# Side-chain changes in a minibinder against PucB

The target was the purine catabolism protein PucB from Jannaschia.

Target sequence: MRDLPAILILAAGDSRRMRGGDKLLEPVDGTPLILRAVRAATAASPEVIVALPPNSPRRCWLGDVSARIVEVPERAMSASIRRGVENCRANALMIHLADMPEIEAADLEALAQAWTETDTPILQATTEDGKRGQPVIFARSLFEDLFELEGDMGARPLIARHPVAHHVLPGQRATTDLDTPEDWAEWRRRTGRLS

Starting binder sequence: SESEKAKKELKELTEQLLKKADELGKKGPKGDKEGYEKELRAYRKNVWEIIYQMYLKAAALGDQELMKMIDKSRAAILAAIRKLFAALKQ

In silico complex, binder last:
């Protein structure tokens, strides 16, 4: 059986579509989104890496968590992935976007467990109705390809070229990310999860 | 000690891998870019396997200093590999 993956939290995005706010500092049930994501990851893996911009206010929320922070001055998602791969000690890497509010520790644990029982180079979360989403786990055999990614598409070109196992997560959480104040307001209204 | 043996092993592996990267860079594609790129990819894959085995050893020993030493060796070797692939694109 495979070992548990490390988890890379992608948290270097600039939140421009929030128009003055920081989506990763928006509270969910009283806790900033980034802290929820990192706590969920540390519950699911002994190795957590968080990619942040330099001098990010997000960092002050992470003082008490067991995670390694890597600073990423470049704006491209590929740069965050590269820095995560450079700092990964594990045999596999789960890439998790910090702006997905419905992903919880149990989901990350289930994906990591499914990984230990899968022999494909990639395991990707899906919604109940089959939409391909995130998080995604990559075997070390793909680390060199992750290292060489360019641009803002993240790992999508790599996923398209390799065998992918899928793991269903409840509801639409594998595809639900929040980018704008309107997304947040609608999400809170729909879910009843006030700040 | 087993920790001292592992640290010596890491130093030797790092020197050997960096020497191999230098040799690959001096060799170059010599008109066979596809074959050379395959050789570079095989080297990179071997580096990942060696580094992973060293991390397993450090974890088994509980040696945090060795973990940090492996991090530094990995960074140096990955930088050398990046240069090899950058030169190939030119």

All structures and binding effects described here were computed, and none was measured.

## Step 1: p.Met67Asp

The p.Met67Asp variant's predicted affinity sank below that of the running best, at this point the starting design. Binder Met67, in helix 3, had rested against target Arg89. Aspartate might seem a natural partner for arginine, but it is shorter than methionine and costly to strip of water, which may explain the loss. The variant could not be placed reliably on the target and was dropped.

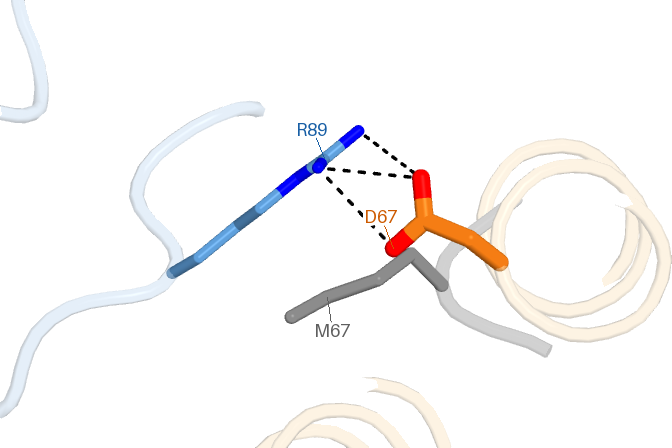
Close-up of p.Met67Asp and target Arg89, with the old side chain in gray, the new one in orange and the target in blue. Throughout, dashed lines are the polar contacts of just the one model drawn; some don't hold up in repeat predictions, and the text doesn't count them.

## Step 2: p.Glu49Met

For p.Glu49Met, predicted binding was lower, and the change was discarded. Binder Glu49, in helix 2, had formed a salt bridge with target Arg140. The variant's binding geometry was uncertain, but methionine offers similar length without charge, so the missing ion pair was the likely cost.

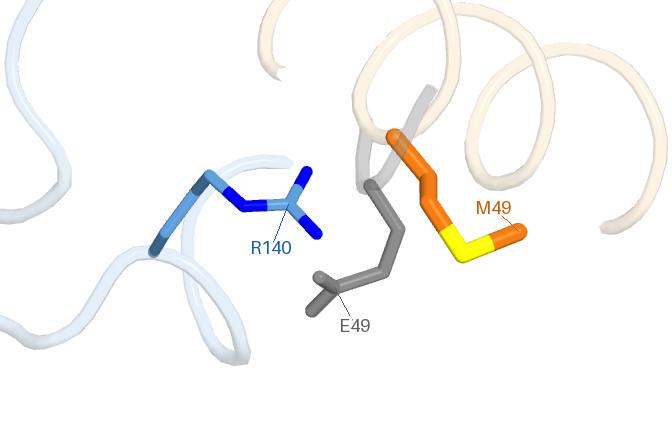
The p.Glu49Met change beside target Arg140.

## Step 3: p.Arg41Asn

Grafting p.Arg41Asn onto the running best greatly loosened its modelled grip, so arginine stayed. Binder Arg41, in helix 2, had only grazed target Glu144, and the variant gave no dependable structure, so contacts did not explain a loss this large. Possibly the long, positive side chain mattered through its attraction to target Glu144 and Asp145.

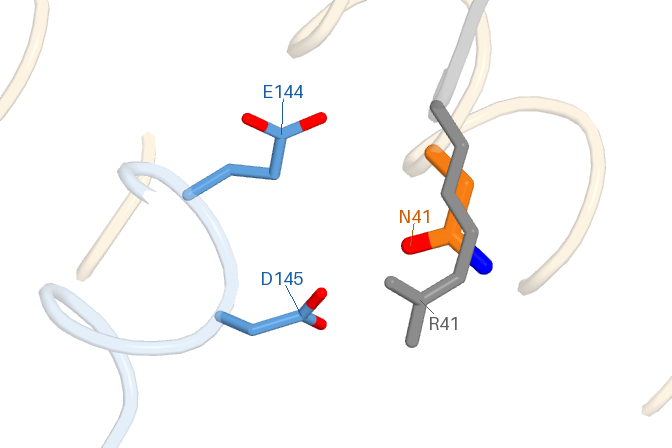
The p.Arg41Asn change with target Glu144 and Asp145.

## Step 4: p.Arg74Tyr

In predicted binding, the p.Arg74Tyr variant was severely impaired and was set aside. Binder Arg74, in helix 3, had donated hydrogen bonds to the backbone of target Glu86 and Cys88 while lying against Glu86 and Asn87. No clear binding mode emerged for the variant. A rigid aromatic ring probably could not reach those backbone carbonyls as the flexible arginine had.

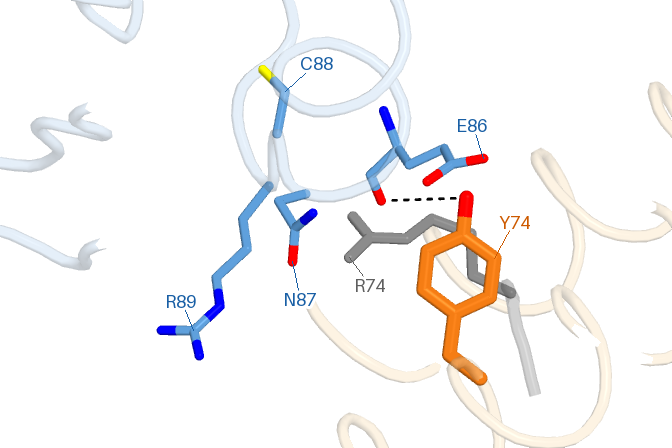
The p.Arg74Tyr change with target Glu86, Asn87, Cys88 and Arg89.

## Step 5: p.Tyr55Glu

The p.Tyr55Glu variant's computed affinity fell below that of the running best, and tyrosine was retained. Binder Tyr55, in helix 2, had leaned on target Arg89, whereas the glutamate variant's placement was unresolved. As at binder position 67, trading a packing surface for a negative charge did not pay, suggesting that this arginine was useful partly as a surface to cover.

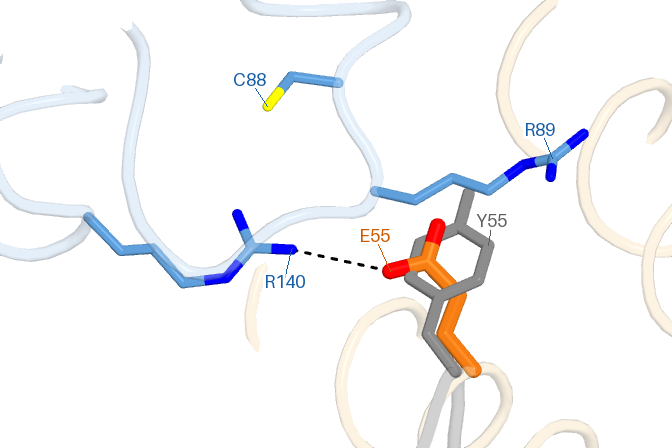
The p.Tyr55Glu change near target Cys88, Arg89 and Arg140.

## Step 6: p.Tyr52Glu

For p.Tyr52Glu, modelled binding was far lower, and the change was rejected. Binder Tyr52, in helix 2, had nestled against target loop residues Ala90 and Asn91 and against Arg140. The variant yielded no trustworthy complex. Glutamate presumably lacked the broad face needed to span these residues.

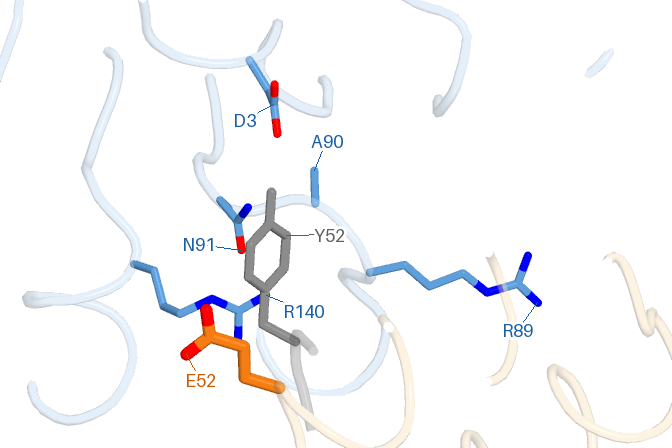
The p.Tyr52Glu change among target Ala90, Asn91, Arg140 and their neighbors.

## Step 7: p.Tyr52Arg

Introducing p.Tyr52Arg sharply weakened the predicted hold on the target, so the running best stood. It removed the same ring from target Ala90, Asn91 and Arg140, again leaving the complex ill defined. Repulsion from target Arg89 and Arg140 may have contributed, but large losses with either charge pointed to the ring itself.

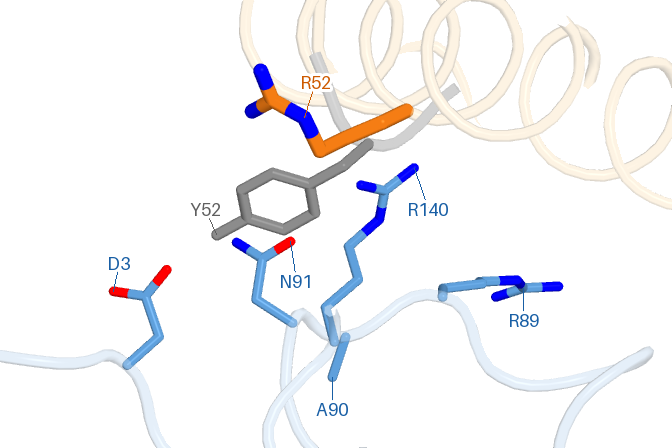
The p.Tyr52Arg change with target Asp3, Arg89, Ala90, Asn91 and Arg140.

## Step 8: p.Trp48Tyr

In computed binding, the p.Trp48Tyr variant was essentially unchanged and was not carried forward. Binder Trp48, in helix 2, had touched target Val85, while the tyrosine met target Phe147. Elsewhere, binder Lys89 lost its salt bridge to target Glu150. One nonpolar contact apparently stood in for another, and that bridge seemed dispensable in this variant.

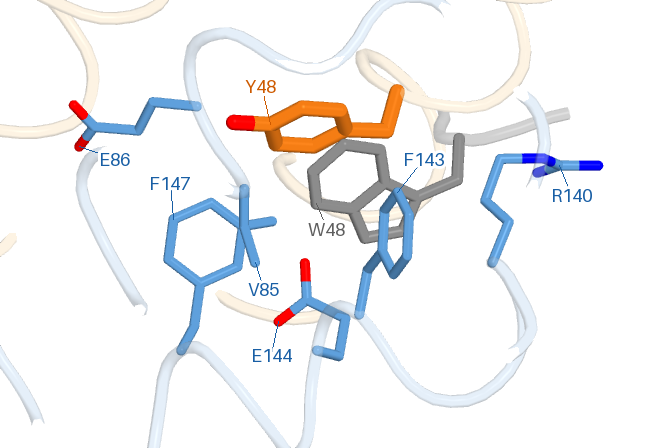
The p.Trp48Tyr change amid target residues including Val85, Phe143 and Phe147.

## Step 9: p.Arg44Lys

The p.Arg44Lys variant's expected affinity dropped below that of the running best, so arginine remained. Binder Arg44, in helix 2, had lain against target Glu144 and formed salt bridges with Glu144 and Glu148. Lysine kept the charge, but its compact amino group was probably less able than arginine's wide guanidinium group to span those carboxylates. Its own contacts could not be assigned with confidence.

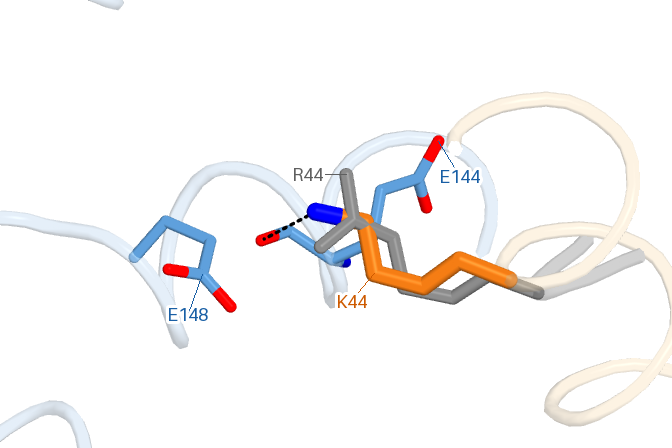
The p.Arg44Lys change with target Glu144 and Glu148.

## Step 10: p.Leu78Phe

For p.Leu78Phe, predicted binding was higher, and the variant became the running best. Binder Leu78, in helix 3, had contacted target Glu86. Phenylalanine kept that contact and also reached target Phe147, plausibly burying more nonpolar surface.

Other binder residues gained contacts too: Lys45 settled against target Glu144, Trp48 made a backbone hydrogen bond with target Arg140, and Arg74 hydrogen-bonded to target Asn87. The benefit may therefore have included a closer fit beyond the ring.

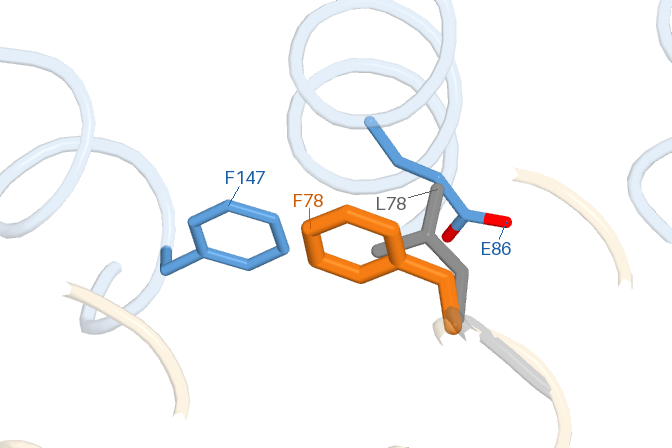
The p.Leu78Phe change with target Glu86 and Phe147, the old binder superimposed on the new pose.

## Step 11: p.Trp48Val

Grafting p.Trp48Val onto the running best greatly improved its modelled grip, and the change was carried forward with Phe78. In this background, binder Trp48 had pressed against target Val85, Glu86, Phe143, Glu144 and Phe147, with a hydrogen bond to Glu144 and a backbone one with Arg140. Valine simply rested on target Phe147.

The contacts alone did not explain the gain. Perhaps the bulky indole had crowded the interface, and a small nonpolar group let the helices seat better. That would fit the neutral result with tyrosine, another large ring, although it was tried before Phe78 was present.

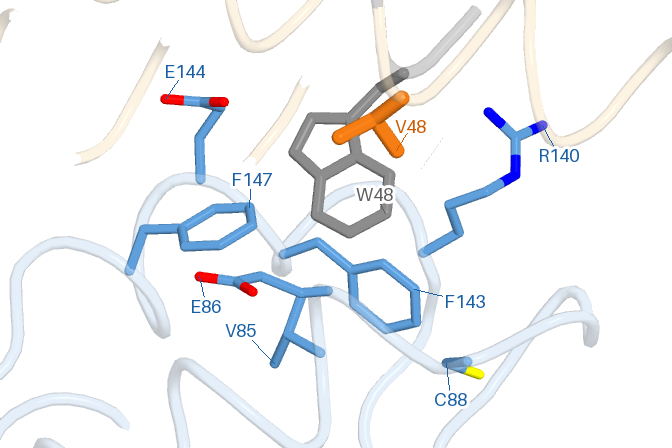
The p.Trp48Val change amid target residues including Val85, Arg140, Phe143, Glu144 and Phe147.

## Step 12: p.Asp71Tyr

The p.Asp71Tyr variant was heavily impaired in predicted binding and was discarded. Binder Asp71, in helix 3, had formed a salt bridge with target Arg89. Tyrosine removed the charge and added bulk, and without a reliable structure the two effects could not be separated.

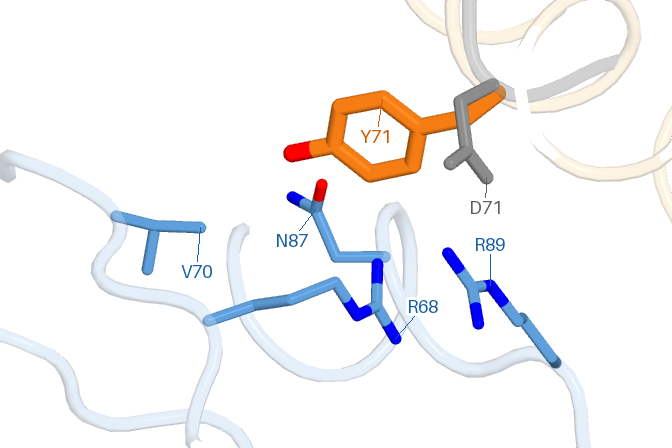
The p.Asp71Tyr variant overlaid on the earlier design's pose, with target Arg68, Val70, Asn87 and Arg89.

## Step 13: p.Phe78Leu

The p.Phe78Leu variant's predicted affinity sank far below that of the running best, so phenylalanine stayed. This reversion removed the binder ring that lay against target Glu86 and Phe147, and no convincing complex resulted. Leucine had supported a defined interface alongside binder Trp48, so the smaller Val48 may have depended on a large neighbor at position 78.

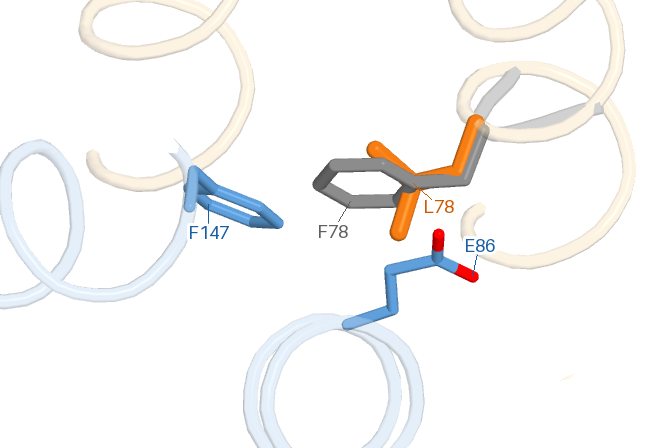
The p.Phe78Leu variant overlaid on the earlier design's pose, with target Glu86 and Phe147.

## Step 14: p.Arg44Glu

For p.Arg44Glu, computed binding was much lower, and the change was dropped. Binder Arg44 had paired with target Glu144 and Glu148 and now also lay against Phe147. The variant's position was uncertain, but reversing the charge probably turned attraction to this acidic helix into repulsion.

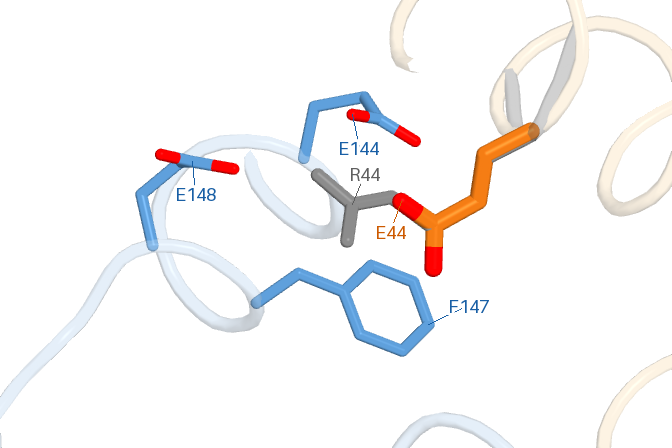
The p.Arg44Glu variant overlaid on the earlier design's pose, with target Glu144, Phe147 and Glu148.

## Step 15: p.Arg74Lys

Placing p.Arg74Lys in the running best loosened its predicted grip, so arginine was kept. Binder Arg74 had hydrogen-bonded to target Asn87 and the Glu86 backbone, despite the nearby positive charges of target Arg68 and Arg89. Lysine bonded to the backbone of target Glu86 and Cys88 and touched Glu86 and Asn87, but lacked the Asn87 hydrogen bond. It seemed a partial substitute, flexible and able to donate, yet without arginine's spread of donor groups.

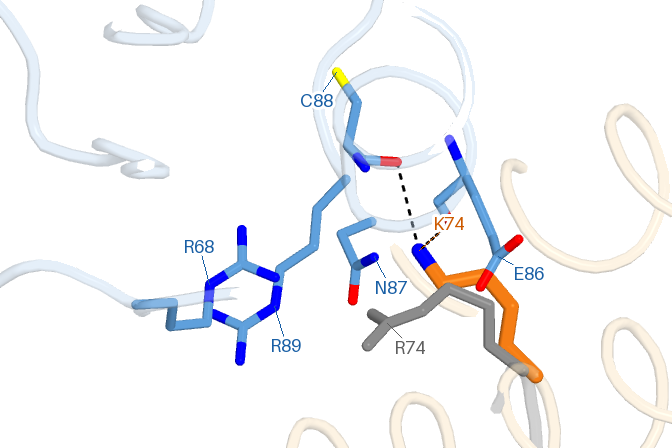
The p.Arg74Lys change with target Arg68, Glu86, Asn87, Cys88 and Arg89.

## Step 16: p.Tyr52Leu

In modelled binding, the p.Tyr52Leu variant was strongly impaired and was not retained. Leucine kept the tyrosine's contacts with target Ala90 and Arg140 but exchanged Asn91 for Arg89. Binder Lys45 lost touch with target Glu144, and binder Arg74 lost both its bond to the target Glu86 backbone and its closeness to Arg89. With acidic, basic and aliphatic replacements all faring poorly, tyrosine's shape probably helped to position the wider interface.

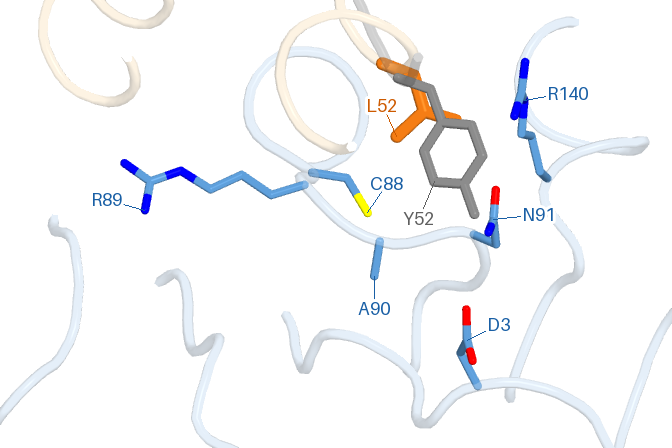
The p.Tyr52Leu change amid target residues including Arg89, Ala90, Asn91 and Arg140.

## Step 17: p.Glu37His

The p.Glu37His variant's predicted affinity rose above that of the running best, which it replaced. Binder Glu37, in helix 2, had made no lasting contact with the target, whereas histidine hydrogen-bonded to target Glu148. Binder Arg41 gained packing against target Glu144 as binder Lys45 lost it. Both the new bond and the removal of a negative charge near an acidic surface may have helped.

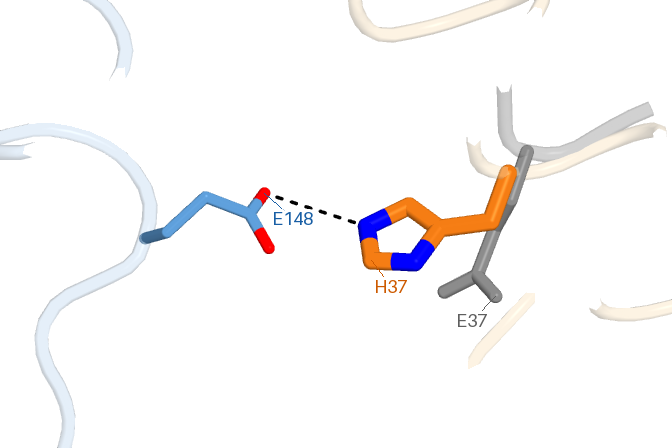
The p.Glu37His change beside target Glu148.

## Step 18: p.Arg44Ile

For p.Arg44Ile, expected binding was far lower, and the running best stood. Isoleucine touched target Glu144 and Phe147 but could not replace the salt bridges to Glu144 and Glu148. Binder His37, Val48 and Arg74 gained packing against target Glu148, Phe143 and Glu86, respectively, while binder Arg41 and Arg82 lost theirs against target Glu144 and Arg83. Together with the lysine and glutamate results, this suggested that the site needed both arginine's charge and its geometry.

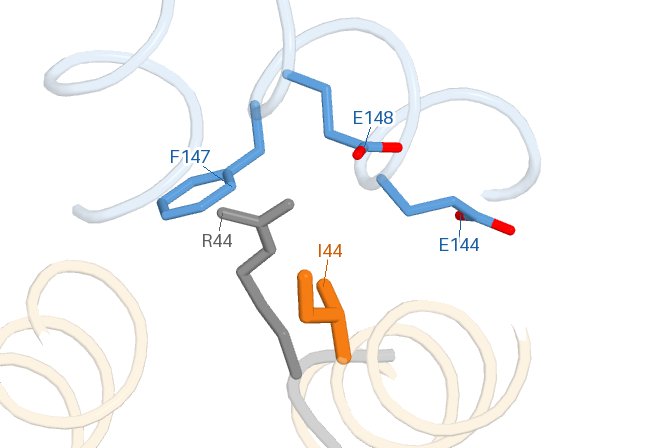
The p.Arg44Ile change with target Glu144, Phe147 and Glu148.

## The final design: p.Glu37His + p.Trp48Val + p.Leu78Phe

The best design overall was the variant from step 17. It was predicted to bind far better than the start, with a confidently modelled interface.

Final binder sequence: SESEKAKKELKELTEQLLKKADELGKKGPKGDKEGYHKELRAYRKNVVEIIYQMYLKAAALGDQELMKMIDKSRAAIFAAIRKLFAALKQ

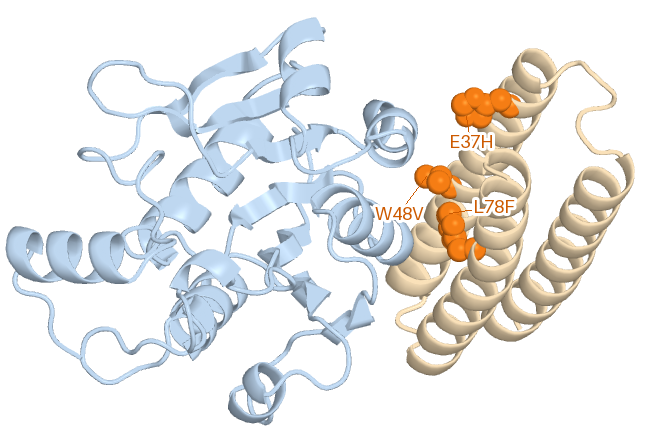
The whole final complex, with the target in pale blue, the binder in pale orange and the side chains that differ from the start as orange spheres.

## What the predictions favored in a PucB binder

Opposite the target's acidic helix, the predictions favored arginines and a hydrogen-bond donor. In the final model, binder Arg41 formed salt bridges with target Glu144 and Asp145, binder Arg44 with target Glu144 and Glu148, and binder His37 hydrogen-bonded to target Glu148. Around target Phe147, they favored a small nonpolar residue paired with an aromatic one, binder Val48 and Phe78.

Along target residues 86 to 91, the preferred binder offered Tyr52 for broad packing and Arg74 for hydrogen bonds, and met target Arg89 with packing from Tyr55 and Met67 and charge from Asp71. Binder Glu49 paired with target Arg140. Binder Arg82 paired with target Glu86, though it was never varied.

The predictions argued against acids at binder positions 44, 52, 55 and 67, large rings at 71 and 74, and loss of charge at 41 or 49. They also disfavored tryptophan at 48 beside Phe78, and leucine in place of the rings at 52 and 78. Even lysine, the usual conservative choice, fell short of arginine at 44 and 74.